The target is a metallo-beta-lactamase domain-containing protein from unclassified Chloroflexota.

Target sequence: MGFYGWADWPHFFPVAFNRLPAGDMVSVINNKEFEIHASQVNHLIPCIGLRLECKTSGKVLAYSCDTEPCAQVIRLAKKADVLIHEANGHIHGHSSALQAGDIANQAEAKTLYLIHYPTGENPTDNLVKDAGLRFSGEVHLAEDFLALEL

Starting nanobody binder, numbered sequentially rather than by an antibody scheme: QVQLVETGGGLVQAGGSLRLSCVASGGSLKIEIMGWFRQAPGKERDFVAGIDVDNGELYYQDSVKGRFTISRDNAKNTVYLQMNSLKPEDTAVYYCKALLSLRGSRTEYKNVWGRGTLVTVSS

In silico complex, binder last:
Amino acid sequence: MGFYGWADWPHFFPVAFNRLPAGDMVSVINNKEFEIHASQVNHLIPCIGLRLECKTSGKVLAYSCDTEPCAQVIRLAKKADVLIHEANGHIHGHSSALQAGDIANQAEAKTLYLIHYPTGENPTDNLVKDAGLRFSGEVHLAEDFLALEL
Amino acid sequence: QVQLVETGGGLVQAGGSLRLSCVASGGSLKIEIMGWFRQAPGKERDFVAGIDVDNGELYYQDSVKGRFTISRDNAKNTVYLQMNSLKPEDTAVYYCKALLSLRGSRTEYKNVWGRGTLVTVSS
């Protein structure tokens, strides 16, 4: 079983073993409280990025999953209030913090949270600095037990 | 508090040039990044150019490469944006940004913005 992110989400767990959505901006949930779109992103194993639109607040959250920089995340995160983007590094199947900041800038996201970043590594741990180079919004490192109010 | 003041905006014909300046003053926090963003009517602020203060690396949005040059006067905490071959699409309010580290932190940063300077490129 090779997909991550949305499989940990309570509403998706019972259906986590269905086929991954093919294509881009595929509507996977649409009810009175939320609309959720999914896109396949560019990783070594199948990975799904998500766009959550909260209908009651009008707020938008996007989640990159593990991915190289890709246009699908830009579309998922278009004008999102929050983009959560991986920052594992400039390596195949992943993104650096600089690249995540560039994606957030192109998407016109308001706030960027970096996840899946290396810990305890060299002085270039200035991940927020790197992402903030090209991104106008605030950048934060996501920690365990992060809670966002939409 | 660090303050940023932009100067150099104005009206210019397409094909012309302008030089923007941003002077940083005040405050005790370390400036890590200085750069330029622009905002056209109805759009969000978009990255134009940036400089890493420590190592001097320069970054440009693709649409301005070869036309715009960012530079810094280290002695004066001043950043310049030389804008050549201006196009009507470059019309925007240009904002200077500084990214400050909080008390030498490698993880806690603060954005500081100037009030902006209007650049209008007429056809």
């Amino acid at each position: 079983m090779g997909f991550y992110g949305w499989a940990d989400w309570p509403h998706f767990f019972p259906v986590a073993f269905n086929r991954l959505p093919a294509g881009d901006m595929v509507s996977v949930i649409n009810n009175k409280e939320f609309e959720i779109h999914a896109s396949q992103v560019n990783h070594l194993i199948p990975c799904i990025g998500l766009r959550l639109e909260c209908k009651t607040s009008g707020k938008v959250l996007a989640y990159s999953c593990d991915t190289e920089p890709c246009a699908q995340v830009i579309r998922l995160a278009k004008k999102a209030d929050v983009l959560i983007h991986e920052a594992n590094g400039h390596i195949h199947g992943h993104s650096s913090a600089l690249q995540a900041g560039d994606i957030a800038n192109q998407a016109e996201a308001k706030t960027l949270y970096l996840i899946h970043y290396p810990t305890g590594e060299n002085p270039t741990d200035n991940l927020v600095k790197d992402a903030g180079l090209r991104f106008s919004g605030e950048v934060h490192l996501a920690e365990d037990f992060l809670a966002l109010e939409l | 508090q660090v303050q940023l003041v932009e100067t150099g905006g104005g009206l210019v014909q397409a094909g012309g040039s302008l030089r923007l300046s941003c002077v940083a003053s005040g405050g005790s926090l370390k400036i890590e990044i200085m750069g330029w963003f622009r905002q056209a009517p109805g759009k969000e602020r978009d990255f134009v150019a940036g400089i890493d203060v420590d190592n001097g690396e320069l970054y440009y949005q693709d649409s301005v490469k070869g036309r715009f040059t960012i530079s810094r006067d280290n002695a004066k905490n001043t950043v310049y944006l030389q804008m050549n071959s201006l196009k009507p699409e470059d019309t925007a309010v240009y904002y200077c940004k500084a990214l400050l580290s909080l008390r030498g932190s490698r993880t806690e940063y603060k954005n500081v913005w100037g009030r902006g300077t209007l650049v209008t490129v007429s056809s």

All structures and binding outcomes here are computed predictions, not measurements.

Problem: What happens when the binder's CDR1 trades an acid for a hydrophobic side chain through E32L?

Solution: Computed binding holds about level, and the starting design remains the incumbent, the best so far. E32 forms a salt bridge with target K129, whereas leucine only rests against K129 and D125. Elsewhere, binder E44 gains a salt bridge to target K79, while two hydrogen bonds to target N105 disappear. Gains and losses may cancel.

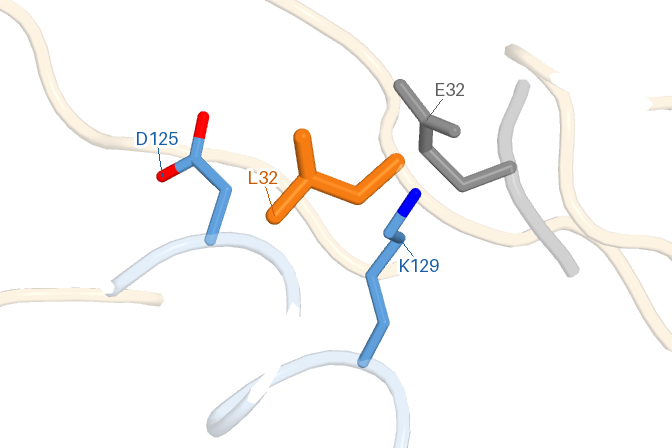
E32L beside target D125 and K129, with the old side chain gray, the new one orange and target residues blue. These views use one predicted model apiece and draw its polar contacts as dashes; the text follows the consensus of the predictions, so the two can differ.

Problem: How does a mutant fare with G50D and D52S in CDR2, plus L99A and R106H in CDR3?

Solution: Computed binding goes down sharply, and the mutant has no reliable placement. In the incumbent, D52 pairs with the charge of target K129 and L99 lies against the same lysine. Losing both could explain the drop, though no change is tested alone.

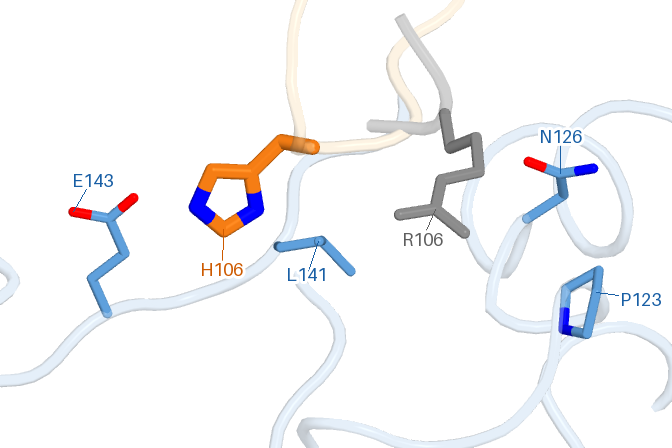
R106H, overlaid on the earlier design's pose, near target P123, N126, L141 and E143.

Problem: What follows from pairing E32I in CDR1 with Y109E in CDR3?

Solution: Computed binding falls a long way, leaving no trustworthy complex. Binder Y109 normally covers target V128 and K129. Since position 32 tolerates leucine, the likelier cause is a charged glutamate beside the nonpolar valine, but this is an inference.

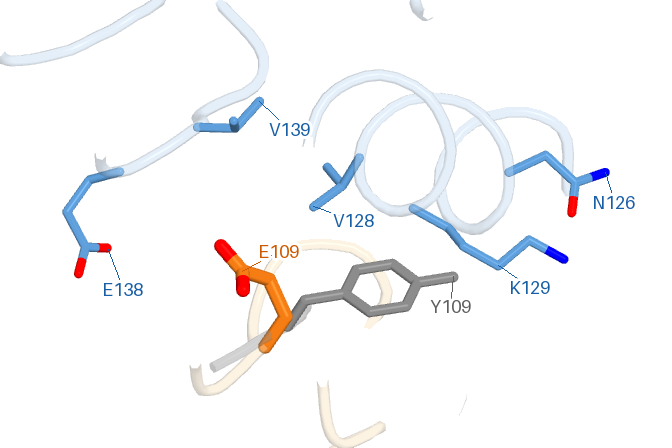
Y109E with target V128, K129, E138 and V139.

Problem: Suppose the binder takes G50P in CDR2 and N111F in CDR3. Which way does it move?

Solution: Computed binding goes far down, and the docking becomes uncertain. Binder N111 hydrogen-bonds to the backbone of target G137, which a phenylalanine side chain cannot do. Proline may also distort the binder where G50 skims target L133.

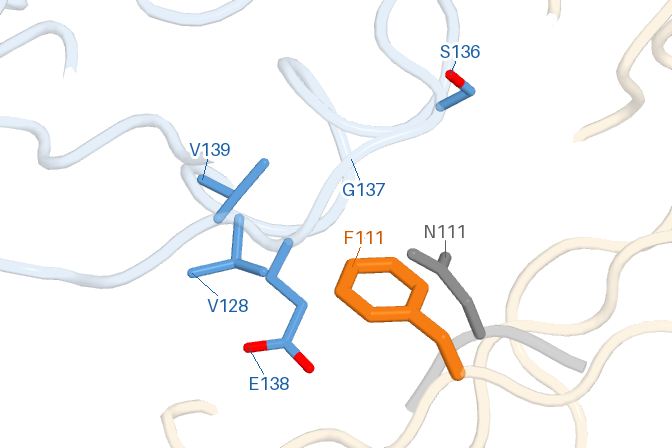
N111F near target S136, G137 and E138.

Problem: What do I33L, G50P, K97S and R106Y, spread over all three CDRs, do together?

Solution: They send computed binding steeply down, with no dependable pose. The incumbent's K97 donates hydrogen bonds to the backbone of target G132 and F135, and serine is probably too short to reach. The recurring proline or the other changes could also contribute.

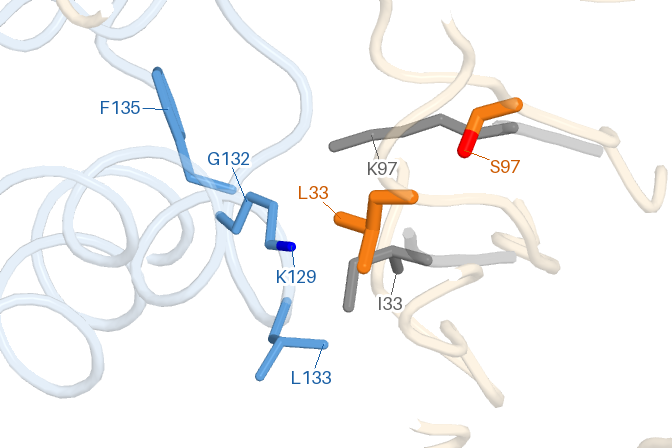
I33L and K97S with target K129, G132, L133 and F135.

Problem: How does the binder respond to a smaller, polar CDR1 residue, I33S?

Solution: Computed binding goes up, and this mutant becomes the incumbent. Isoleucine touches both K129 and L133 on a target helix, while serine keeps only L133. Binder D52 also ends up near the like charge of target D130. These contacts do not explain the gain, although less bulk might let the helix settle more comfortably.

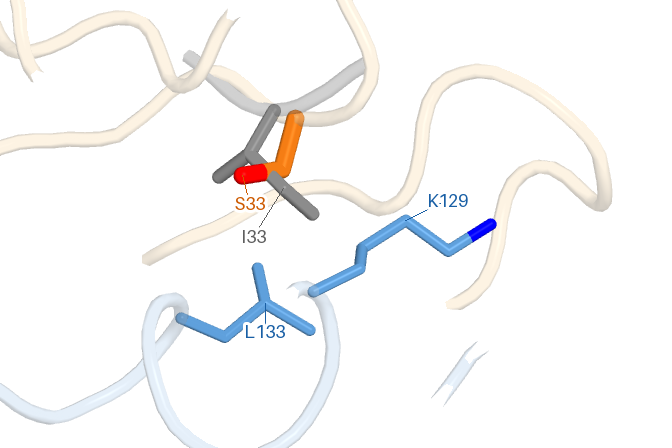
I33S beside target K129 and L133.

Problem: With S33 in place, what comes of two aromatic changes in CDR3, K97Y and N111F?

Solution: Down goes computed binding, by a wide margin, and the mutant cannot be placed with confidence. In the incumbent, K97 bonds to the backbone of target G132 and F135, and N111 to that of S136 and G137. This stretch of target backbone seems to suit those polar partners better than bulky rings.

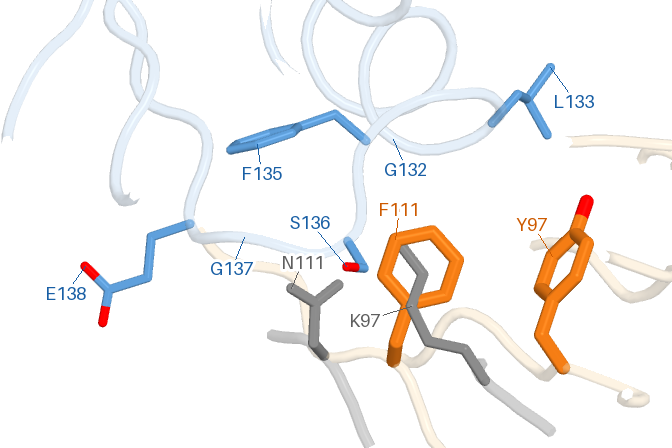
N111F and K97Y with target G132, F135, S136 and G137.

Problem: What is the effect of I51G in CDR2 combined with T107V in CDR3?

Solution: Computed binding drops heavily. Yet binder residue 107 still meets target L141, residue 51 still grazes target L133, and the only loss is binder S33's contact with L133. That hardly accounts for so large a fall. Glycine may loosen CDR2 by removing internal support, but the two changes are not separated.

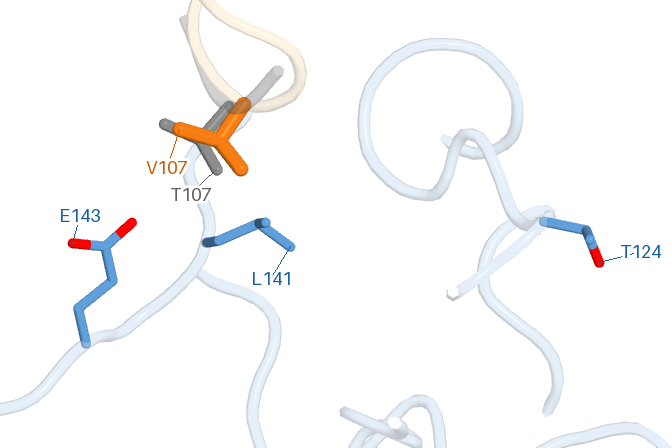
T107V near target T124, L141 and E143.

Problem: Where do the CDR3 changes R106K and Y109L lead?

Solution: Computed binding rises, and both are carried forward. The incumbent's R106 forms a salt bridge with target D125, whereas lysine simply lies against it. Binder Y109 by now touches only target V128, while leucine reaches K129 as well. A compact hydrophobic group may fit better against the valine and the lysine's carbon chain, though either change could be responsible.

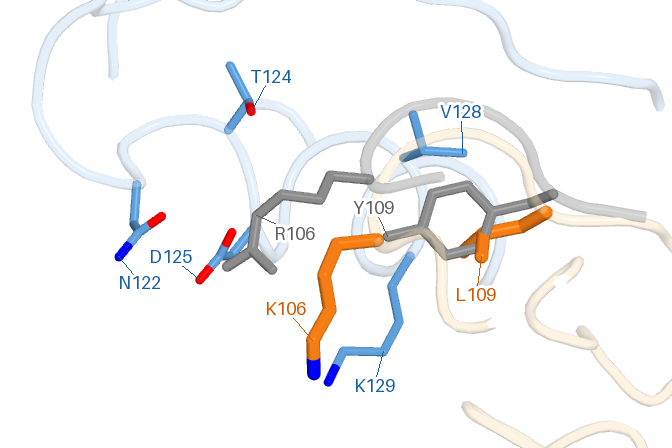
Y109L and R106K with target T124, D125, V128 and K129.

Problem: How do D54E in CDR2 and E108N in CDR3 compare with the incumbent?

Solution: Computed binding is essentially unchanged, so neither is kept. Either acid at binder position 54 pairs with target K129, and position 108 has no lasting contact before or after. Target N105 exchanges a hydrogen bond with binder D46 for a backbone one with binder R45.

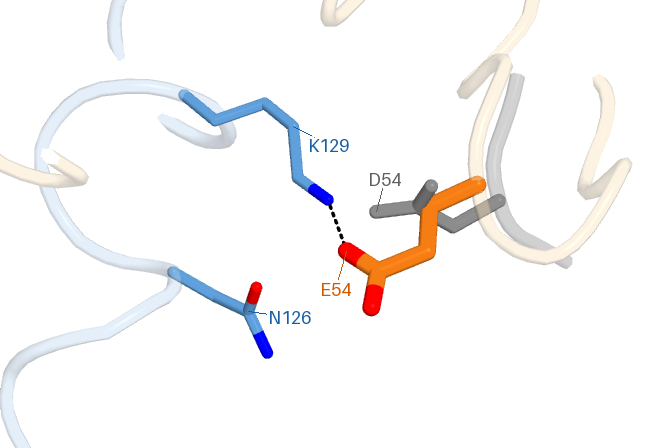
D54E beside target N126 and K129.

Problem: What results from S28T and E32R in CDR1, together with L99Q and L100V in CDR3?

Solution: Computed binding goes up, and all four enter the incumbent. Like leucine, binder Q99 lies against target K129 and G132, but it adds a hydrogen bond to the backbone of V128. Binder R32 still touches target K129, now with a like charge, and gains a hydrogen bond to N126. Binder positions 28 and 100 make no steady contact.

Elsewhere, binder K106 gains a salt bridge to target D125, while binder T107 and N111 reach target T124 and E138, respectively. The added polar bonds plausibly help, but no single change can take the credit.

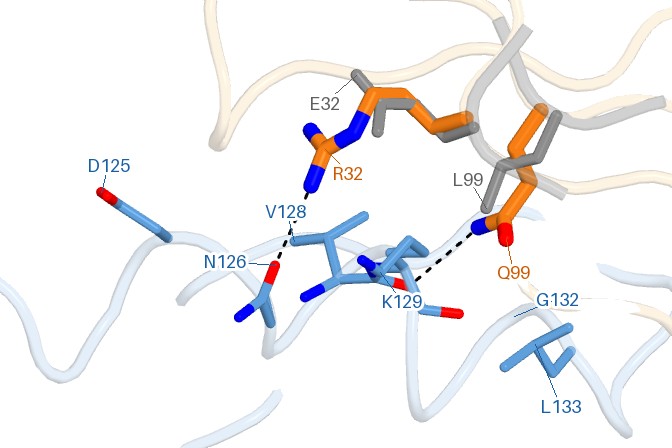
L99Q and E32R with target N126, V128, K129 and G132.

Problem: What does one extra methyl group in CDR1, from S33T, do?

Solution: It leaves computed binding about where it was, and serine stays. Threonine keeps target L133 and restores the contact with K129. Isoleucine also touches both, so reaching K129 from here appears to bring no advantage in itself.

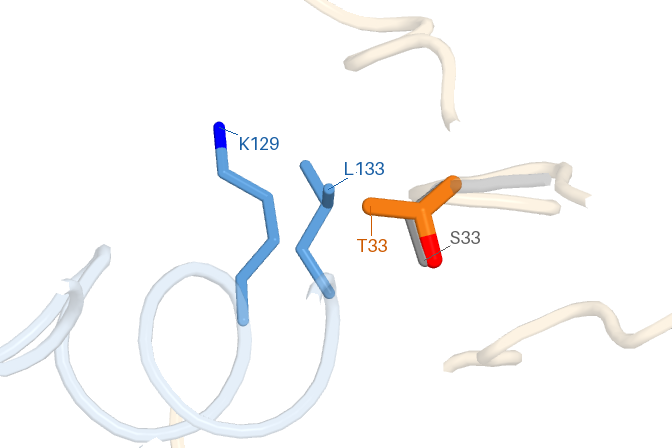
S33T beside target K129 and L133.

Problem: How does a CDR3 carrying K97Y, Q99L, T107L and N111W perform?

Solution: Computed binding plunges, and no convincing pose emerges. The mutant replaces K97, Q99 and N111, which all hydrogen-bond to the target backbone, and enlarges the residue facing target T124 and L141. Extra hydrophobic bulk apparently cannot stand in for those bonds.

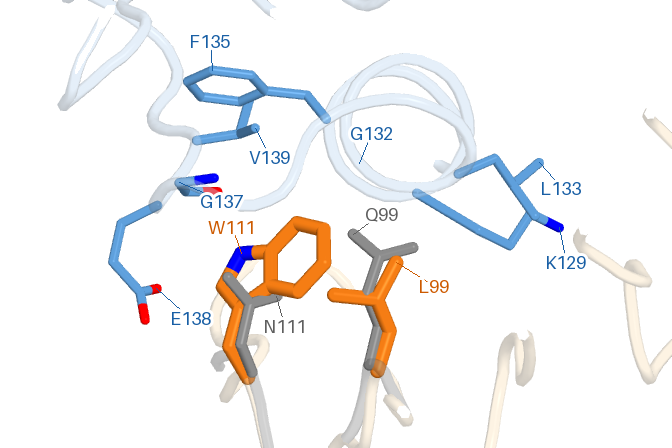
N111W and Q99L, overlaid on the earlier design's pose, with target K129, G132, G137 and E138.

Problem: What about R32Y in CDR1, Y59R in CDR2, and K97H and K106R in CDR3?

Solution: Computed binding goes down a great deal, with the binder's position unresolved. The incumbent's Y59 leans on target L98 and L133, a nonpolar surface that probably suits arginine less. Histidine may also fall short of the backbone that K97 reaches. These are the likelier causes, since earlier incumbents dock with R106.

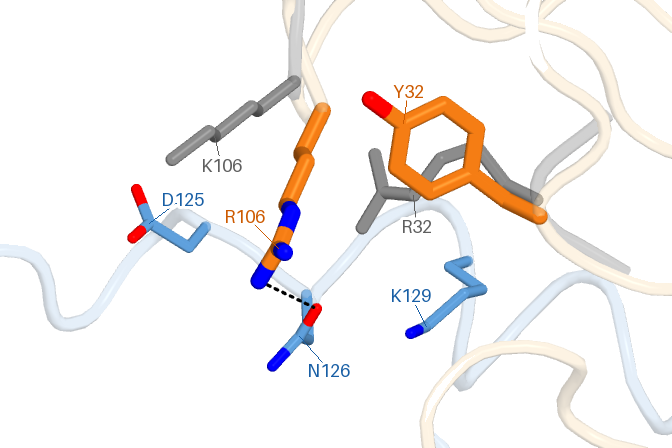
K106R and R32Y near target D125, N126 and K129.

Problem: What happens with L29N and R32Y in CDR1, D54E in CDR2 and R103N in CDR3?

Solution: Computed binding stays roughly even, and the incumbent stands. Binder Y32 touches target K129 without arginine's bond to N126, and binder E54 preserves the K129 salt bridge. Binder K106 trades its bridge with target D125 for a hydrogen bond to N126, while binder positions 29 and 103 have no stable contact. Tolerance of Y32 here suggests that it does not alone explain the previous mutant's fall.

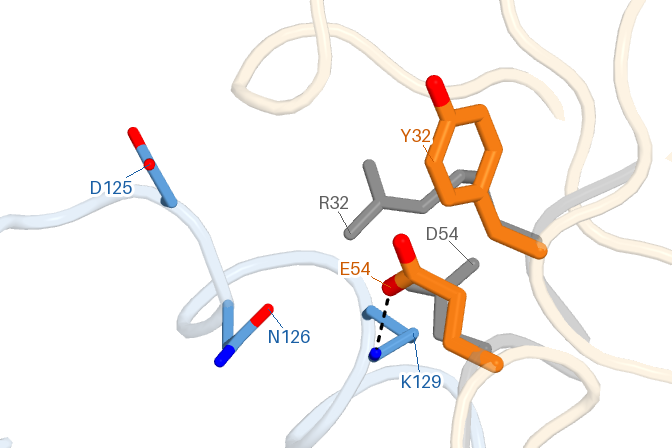
R32Y and D54E with target D125, N126 and K129.

Problem: What does D54E in CDR2 do by itself?

Solution: Computed binding scarcely moves, so D54 is retained. Both acids form the salt bridge to target K129, whose flexible side chain presumably absorbs the difference in length.

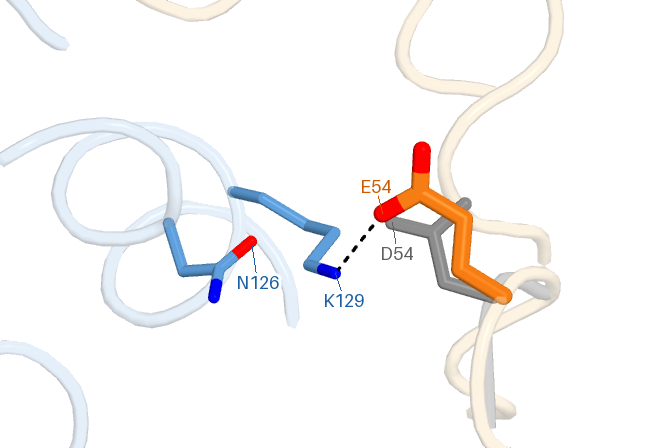
D54E near target N126 and K129.

The best design overall carries S28T, E32R, I33S, L99Q, L100V, R106K and Y109L. Its computed binding is far above that of the start, and its interface is predicted with confidence.

Final sequence: QVQLVETGGGLVQAGGSLRLSCVASGGTLKIRSMGWFRQAPGKERDFVAGIDVDNGELYYQDSVKGRFTISRDNAKNTVYLQMNSLKPEDTAVYYCKAQVSLRGSKTELKNVWGRGTLVTVSS

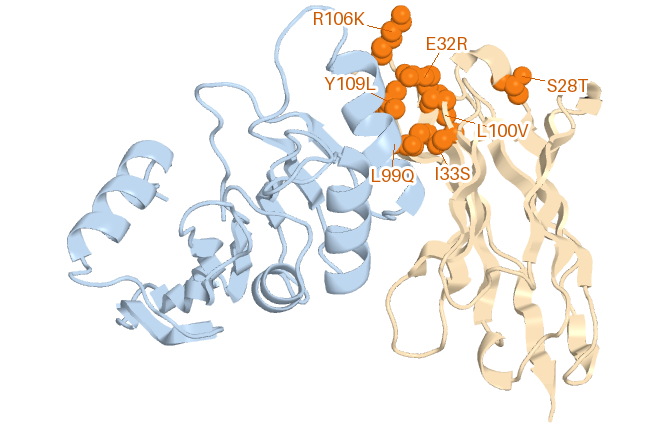
The whole final complex, with the target pale blue, the binder pale orange and side chains that differ from the start as orange spheres.

The predictions favor a binder that surrounds the target helix bearing V128, K129 and L133 and hydrogen-bonds to the loop after it. Target K129 is met by acids at binder positions 52 and 54, with either length accepted at 54. Binder K97 and N111 supply polar partners for the target backbone at G132 and F135 to G137. Small serine or threonine suits binder position 33, while position 32 is permissive. Binder Q99, K106 and L109 offer an amide, a positive charge and a compact hydrophobic group, though each is favored only alongside other changes.

Aromatic residues complete the modelled interface: binder Y59 covers target L98 and L133, and the unvaried framework residues F37, F47 and W113 line target L133 to S136. The predictions argue against replacing binder G50 or K97, or putting a ring at 111, since every such mutant falls sharply, albeit always with other changes present. With less evidence, they also discourage charge at binder positions 59 and 109, and the pairing of I51G with T107V.